Biochemist: The target is a plasmid stabilization protein from Alphaproteobacteria: MPSVRYTRRARNDVDEIIEYIAHDNPSAAETFFHRLVGKFYDLAQSPLMGREHTEFGAEVRLLPFGNYIIFYRPETSGVIIVRVLHGARHLPAAFNSEG

The starting nanobody is: QVQLQESGGGLVQAGDSLRLSCAASGRTFGGHVVGWFRQAPGKEREFVAGIDLLDGSTHYADFVKGRFTISRDNVKNTVYLQMNSLKPEDTAVYYCAAALTSRGYRSPEGYAYWGQGTQVTVSS

The predicted pose of the binder on its target:
Amino acid sequence: MPSVRYTRRARNDVDEIIEYIAHDNPSAAETFFHRLVGKFYDLAQSPLMGREHTEFGAEVRLLPFGNYIIFYRPETSGVIIVRVLHGARHLPAAFNSEG
Amino acid sequence: QVQLQESGGGLVQAGDSLRLSCAASGRTFGGHVVGWFRQAPGKEREFVAGIDLLDGSTHYADFVKGRFTISRDNVKNTVYLQMNSLKPEDTAVYYCAAALTSRGYRSPEGYAYWGQGTQVTVSS
Repeated sequence: MPSVRYTRRARNDVDEIIEYIAHDNPSAAETFFHRLVGKFYDLAQSPLMGREHTEFGAEVRLLPFGNYIIFYRPETSGVIIVRVLHGARHLPAAFNSEG
Repeated sequence: QVQLQESGGGLVQAGDSLRLSCAASGRTFGGHVVGWFRQAPGKEREFVAGIDLLDGSTHYADFVKGRFTISRDNVKNTVYLQMNSLKPEDTAVYYCAAALTSRGYRSPEGYAYWGQGTQVTVSS
């Protein structure tokens, strides 16, 4: 089975997004979480789906997901999720921040 | 709407093992953290173990000391608590709960969905 791993920053990113949505609409947050995790497993099955953007690091790839950008790297048996950031942010600065 | 259902409780002797199950209705637990809590008579509900469904990481209360193991069946929508070397002080109602995020992992306030509980009784 392809695996999905997460950096500490990616876990924090997901938590922050879910808390943001849930503040106004807990049901929407549950739906978004389910869809997002599903996309992560799609990536694990097809790791080259996203475009390579090595300006963010060796082997880093980006995949749009709604208003968000998933930053990840392929691994031997899946992917590691590096960041999940809102597409309207200045991505180089946001990528390098603690969140 | 998510409903959680615990099973596997019962009456056992000290030293025995039990496996508790937590099944979620539908496709999700309603969040990415599933926790087990317990409540003995006259005591506060306390954290036992948790699993982060996002990355598979697990966390345990200090009193567990390697006796309990939390796990997930990736095919079934089910989380397990394997309880080995049970002691009389483990006697409690065990609750499964789910939280939207990993913040407040050890606190009941961080969990949005709760099961009805399953009784575990360990006789000396």

Structural biologist: Every structure here, and every gain, loss or tie, is computed rather than measured.

Biochemist: Numbering each chain sequentially, what do T28N in the nanobody's CDR1 and E109S in its CDR3 do together?

Structural biologist: Predicted affinity stays about level, so the starting design remains the parent. Neither version has a reliable placement on the target, so there are no contacts to interpret.

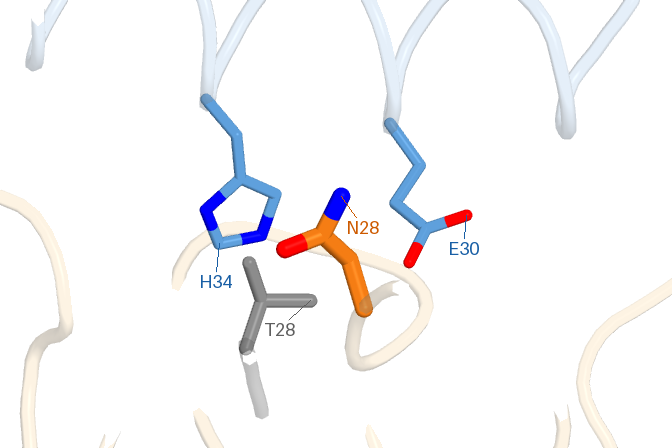
T28N near target Glu30 and His34, with the old side chain gray, the new one orange and target residues blue. In every panel, a dashed line is a polar contact in that particular model; some don't hold up in repeat predictions, and the text doesn't count them.

Biochemist: What about T101S, in CDR3?

Structural biologist: It is expected to make little difference. Removing a methyl group leaves the binding mode unresolved.

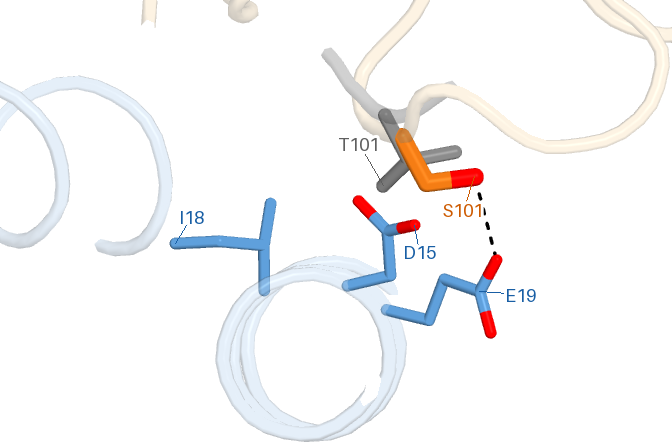
T101S with target Asp15, Ile18 and Glu19.

Biochemist: And L100Y, next door?

Structural biologist: The candidate roughly ties with the parent by the score. The aromatic ring brings no dependable pose.

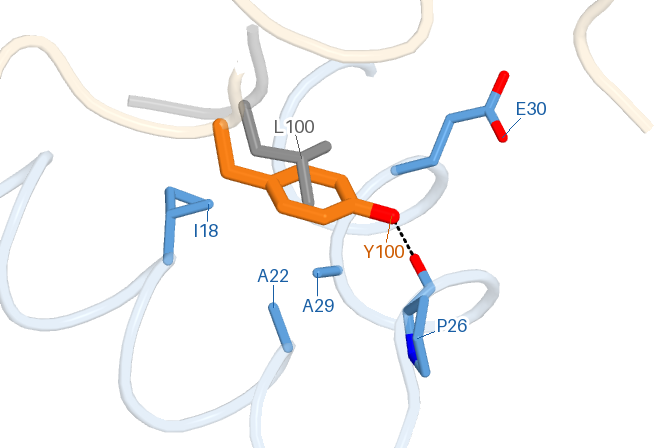
L100Y with target Ile18, Ala22, Pro26, Ala29 and Glu30.

Biochemist: How does V34S in CDR1 fare?

Structural biologist: Predicted affinity hardly moves. With a small polar side chain replacing the hydrophobic one, the placement is still uncertain.

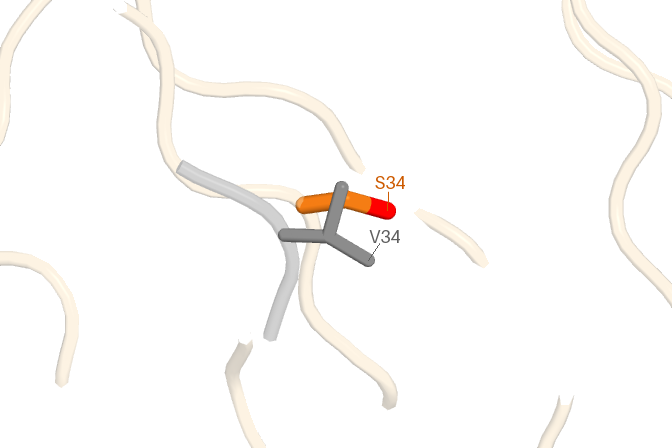
V34S, with no target residue close enough to draw.

Biochemist: Back in CDR3, what does L100V do?

Structural biologist: It is expected neither to help nor to hurt. Shortening this side chain, like enlarging it, leaves the pose unsettled.

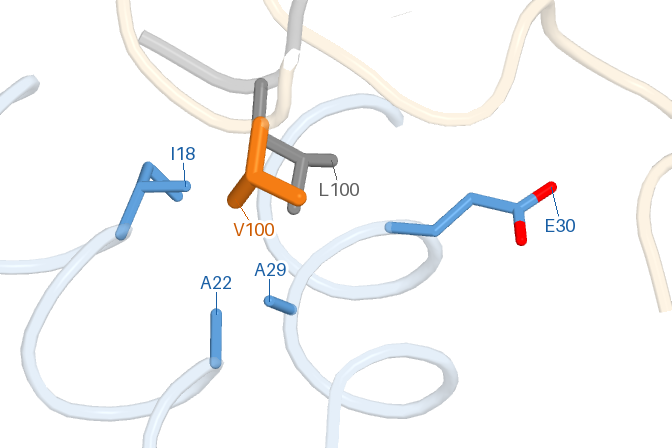
L100V with target Ile18, Ala22, Ala29 and Glu30.

Biochemist: What happens with L54E in CDR2?

Structural biologist: Predicted affinity falls, and the parent keeps its leucine. Trading a hydrophobic side chain for a charge may be the cost, but no trustworthy contacts support that.

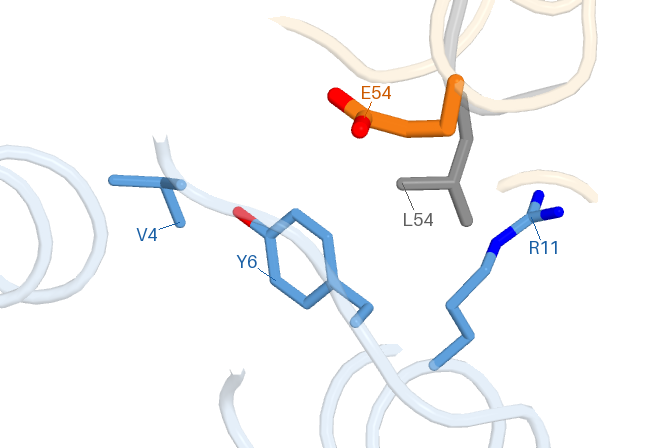
L54E with target Val4, Tyr6 and Arg11, the old binder overlaid on the new pose.

Biochemist: And its neighbor, with D55G?

Structural biologist: The two are about equal by the score. Deleting the acidic side chain does not settle the pose, and the aspartate stays.

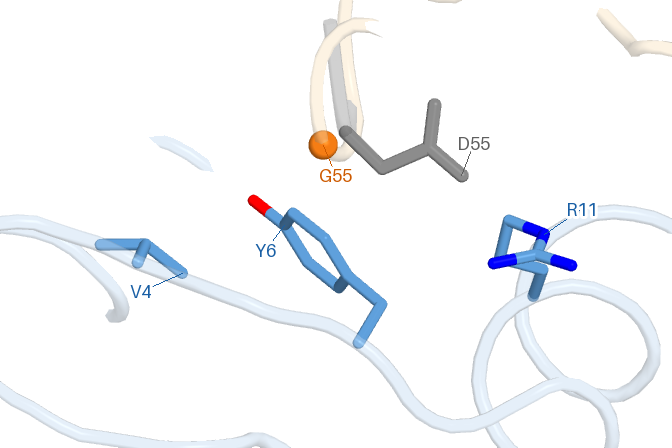
D55G with target Val4, Tyr6 and Arg11.

Biochemist: How about L54Y?

Structural biologist: That is expected to hurt. Again there is no reliable pose to explain it, though both substitutions suggest that leucine suits this position.

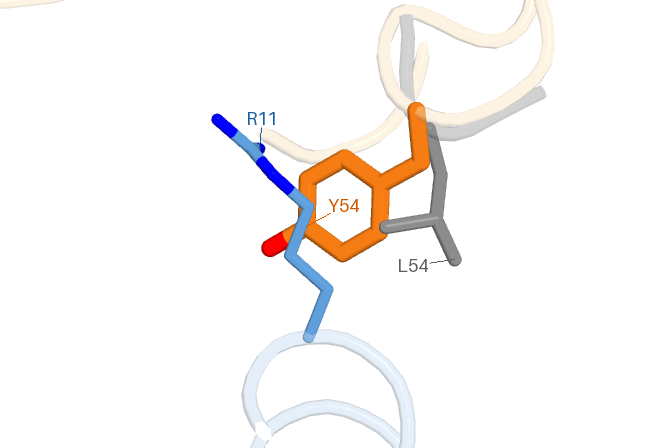
L54Y with target Arg11, the old binder overlaid on the new pose.

Biochemist: What comes of G30H in CDR1?

Structural biologist: Predicted affinity rises, and this becomes the parent. A credible pose appears, with the nanobody's His30 resting against target Val37. Glycine has no side chain, so the ring plausibly gives the loop a foothold on that helix.

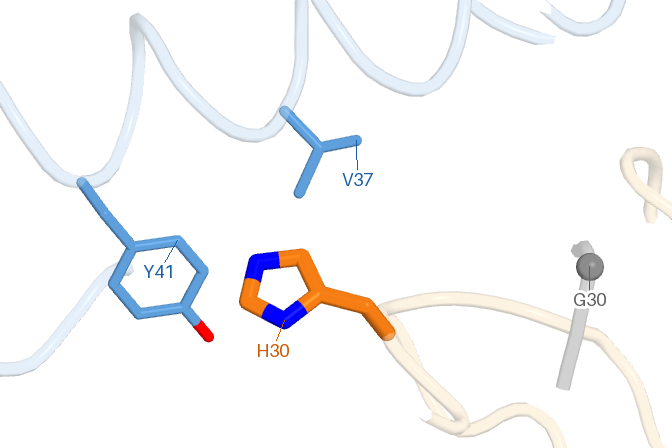
G30H with target Val37 and Tyr41, the old binder overlaid on the new pose.

Biochemist: And H32R, in the same loop?

Structural biologist: It is superior by the score and is carried forward. The old histidine only grazes target Phe33 and His34. Arginine packs against Phe33 and forms a salt bridge with target Asp15, so its length and charge probably both matter.

The pose shifts too. The nanobody's Leu54 and Asp55 gain contact with target Phe33 and Tyr6, respectively, while its Arg27 leaves target His34 and its Leu100 leaves target Ile18.

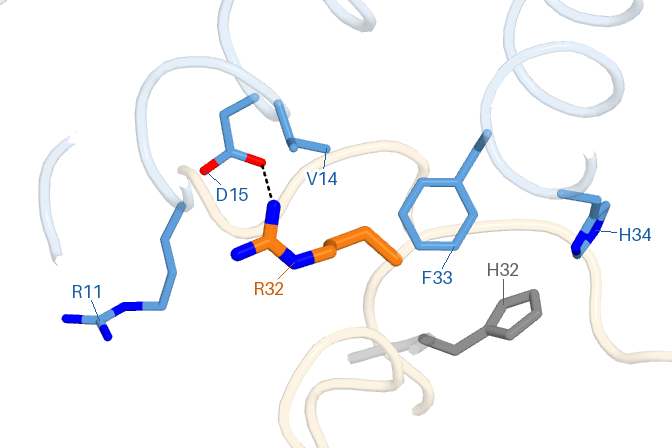
H32R with target Arg11, Val14, Asp15, Phe33 and His34.

Biochemist: What does T101S do on this parent?

Structural biologist: Here it is expected to help, and it is kept. Threonine lies against target Asp15, Ile18 and Glu19. Serine gives up Ile18 but adds a hydrogen bond to Glu19, perhaps because its hydroxyl turns more freely. The nanobody's Arg103 also gains a hydrogen bond to the backbone of target Asn12. The same edit is neutral on the starting design, which suggests it needs an established pose to pay off.

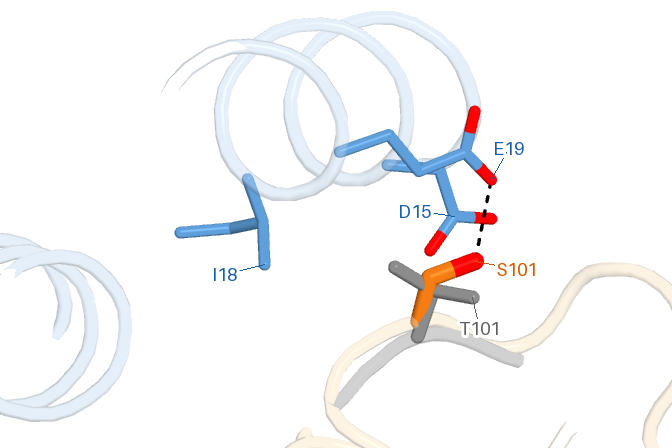
T101S with target Asp15, Ile18 and Glu19.

Biochemist: How does Y113F in CDR3 turn out?

Structural biologist: Predicted affinity falls sharply, so tyrosine stays. It packs against target Glu30 and hydrogen-bonds to it, whereas phenylalanine, lacking the hydroxyl, scarcely reaches it. The nanobody's Ser101 and Arg103 gain polar contacts with target Asp15, and its Leu54 meets target Val14, but these apparently cannot make up for the loss.

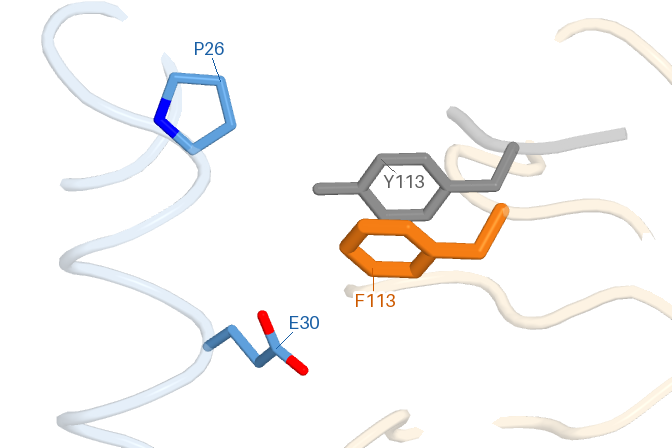
Y113F with target Pro26 and Glu30.

Biochemist: What about L100H together with Y113R?

Structural biologist: The pair is inferior by the score and is dropped. His100 keeps leucine's contacts with target Pro26 and Glu30 and adds Ala22. Arg113 replaces tyrosine's hydrogen bond to Glu30 with a salt bridge. The nanobody's Arg103 trades its bond to target Asn12 for a salt bridge with Asp15. These reasonable-looking contacts do not explain the decline, and neither edit can be singled out.

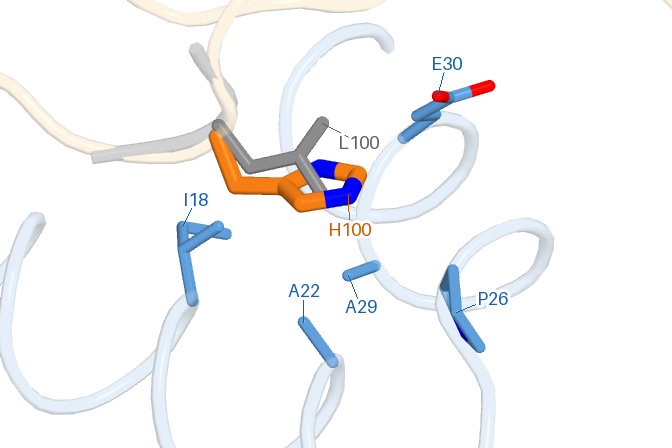
L100H with target Ile18, Ala22, Pro26, Ala29 and Glu30.

Biochemist: And F29A in CDR1 with D55S in CDR2?

Structural biologist: Together they are expected to hurt badly, and the parent stands. Phe29 packs against target Glu30, while alanine merely brushes target His34. Ser55 settles against target Arg11, where aspartate only skims Tyr6 and Arg11. The nanobody's His30 also loses target Glu30, and its Leu100 loses target Pro26. Removing the ring may loosen CDR1, though the serine could share the blame.

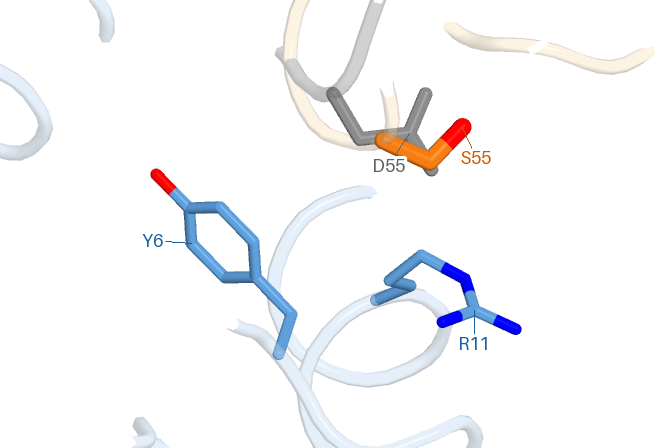
D55S with target Tyr6 and Arg11.

Biochemist: What do R32T and R103Y do as a pair?

Structural biologist: Predicted affinity falls steeply, and the pose becomes unreliable. In the parent, Arg32 forms a salt bridge with target Asp15 and hydrogen-bonds to the backbone of target Arg11. The nanobody's Arg103 forms salt bridges with target Glu16 and Glu19. Removing both positive charges from this acidic stretch is the likely cause, though their shares cannot be separated. Both arginines stay.

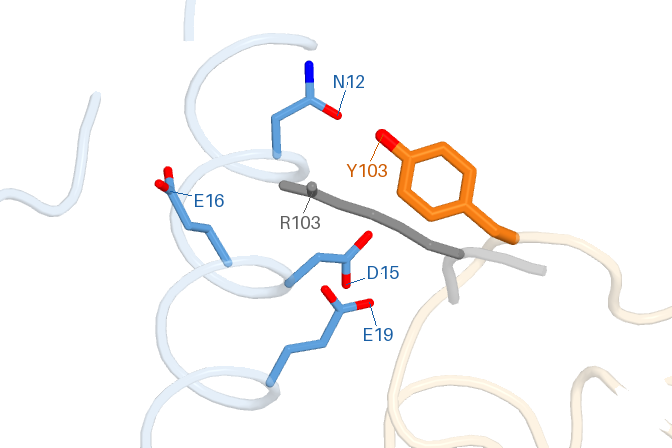
R103Y with target Asn12, Asp15, Glu16 and Glu19.

Biochemist: What is the result of L54P?

Structural biologist: It is far inferior by the score, and is discarded. Leucine nestles among target Tyr6, Arg11 and Phe33, while the proline candidate has no convincing pose. Proline is shorter and constrains the backbone. Taken with the glutamate and tyrosine results, this suggests the position needs leucine's shape as well as its hydrophobicity.

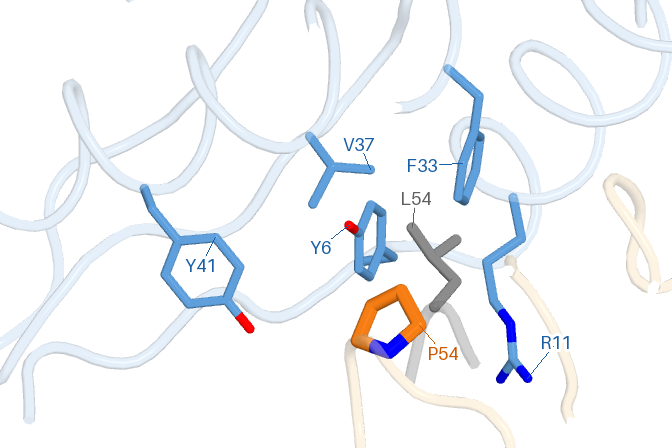
L54P with target Tyr6, Arg11, Phe33, Val37 and Tyr41.

Biochemist: And D55Y?

Structural biologist: That is expected to hurt a great deal, so aspartate stays. It only lightly touches target Tyr6 and Arg11, yet with tyrosine no dependable pose remains. The ring may be too bulky, but the contacts do not establish that.

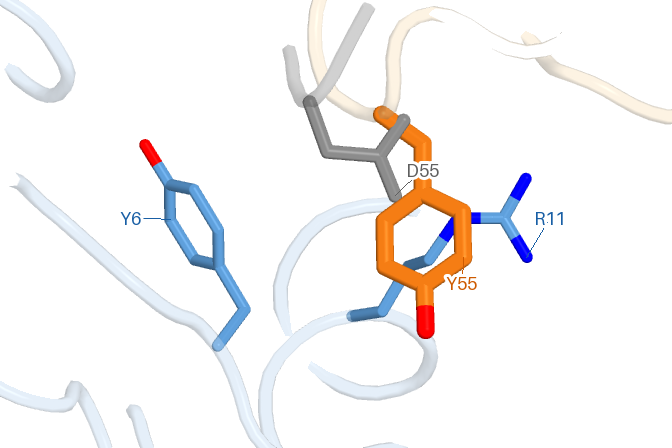
D55Y with target Tyr6 and Arg11.

Biochemist: How does G31F in CDR1 fare alongside L100H?

Structural biologist: Predicted affinity rises, giving a new parent. Gly31 hardly reaches target Phe33, whereas Phe31 packs against target Glu30. His100 retains leucine's packing on target Pro26 and Glu30, adds Ala22 and hydrogen-bonds to Glu30, which leucine's side chain cannot do. The nanobody's Leu54 gains target Val14 and its Ser101 bonds to target Asp15, though its Arg103 loses the bond to target Asn12. Surrounding Glu30 more fully may be the benefit, but neither edit is tested alone.

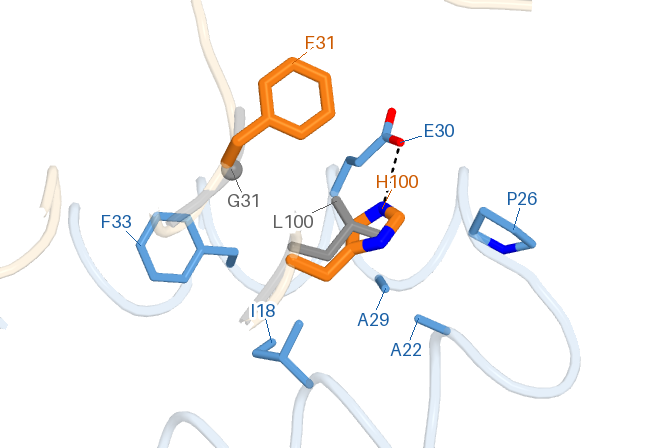
L100H and G31F with target Ile18, Ala22, Pro26, Ala29, Glu30 and Phe33.

Biochemist: What about S102R with Y113F, both in CDR3?

Structural biologist: The candidate is greatly inferior by the score, and its placement is uncertain. In the parent, Ser102 hydrogen-bonds to target Asp15 through both backbone and side chain, and Tyr113 bonds to target Glu30. Y113F is already costly alone on an earlier parent, so the arginine's own effect is unclear.

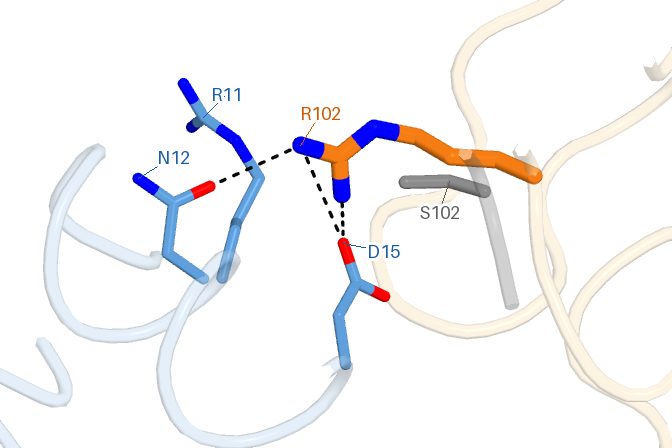
S102R with target Arg11, Asn12 and Asp15.

Biochemist: Which design is best overall?

Structural biologist: The current parent, carrying G30H, G31F, H32R, L100H and T101S. It has a confidently modelled interface and is far superior to the start by the score.

Its sequence is: QVQLQESGGGLVQAGDSLRLSCAASGRTFHFRVVGWFRQAPGKEREFVAGIDLLDGSTHYADFVKGRFTISRDNVKNTVYLQMNSLKPEDTAVYYCAAAHSSRGYRSPEGYAYWGQGTQVTVSS

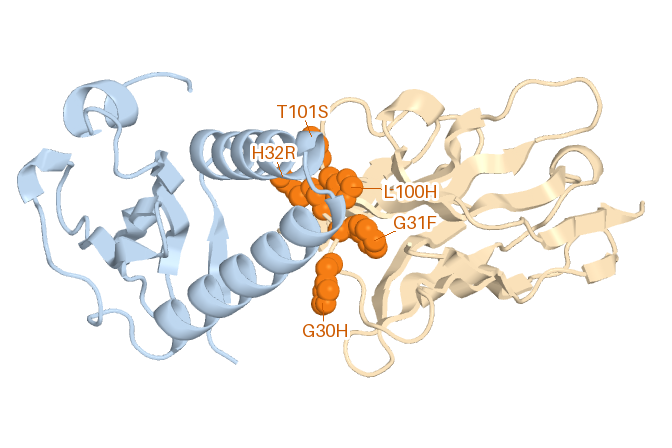
The final complex, with the target pale blue, the binder pale orange and side chains that differ from the start as orange spheres.

Biochemist: So what does this target want from a binder?

Structural biologist: The predictions favor positive charges and hydrogen-bond donors facing the target's acidic Asp15, Glu16 and Glu19. The nanobody supplies these through Arg32 and Arg103, with small hydroxyl side chains at Ser101 and Ser102.

Target Glu30 is the other polar focus. It takes hydrogen bonds from the nanobody's Tyr113 and His100, a salt bridge from its Arg27, and packing from its Phe31 and His30. That last histidine also bonds to target His34. For hydrophobic contact, the predictions favor leucine at binder position 54, against target Tyr6, Arg11, Val14, Phe33 and Phe40.

On the nanobody, they argue against replacing Leu54 with glutamate, tyrosine or proline, putting tyrosine at 55, removing Tyr113's hydroxyl, or losing Arg32 and Arg103 together. Phe29 is also best kept, though that evidence comes from a paired edit.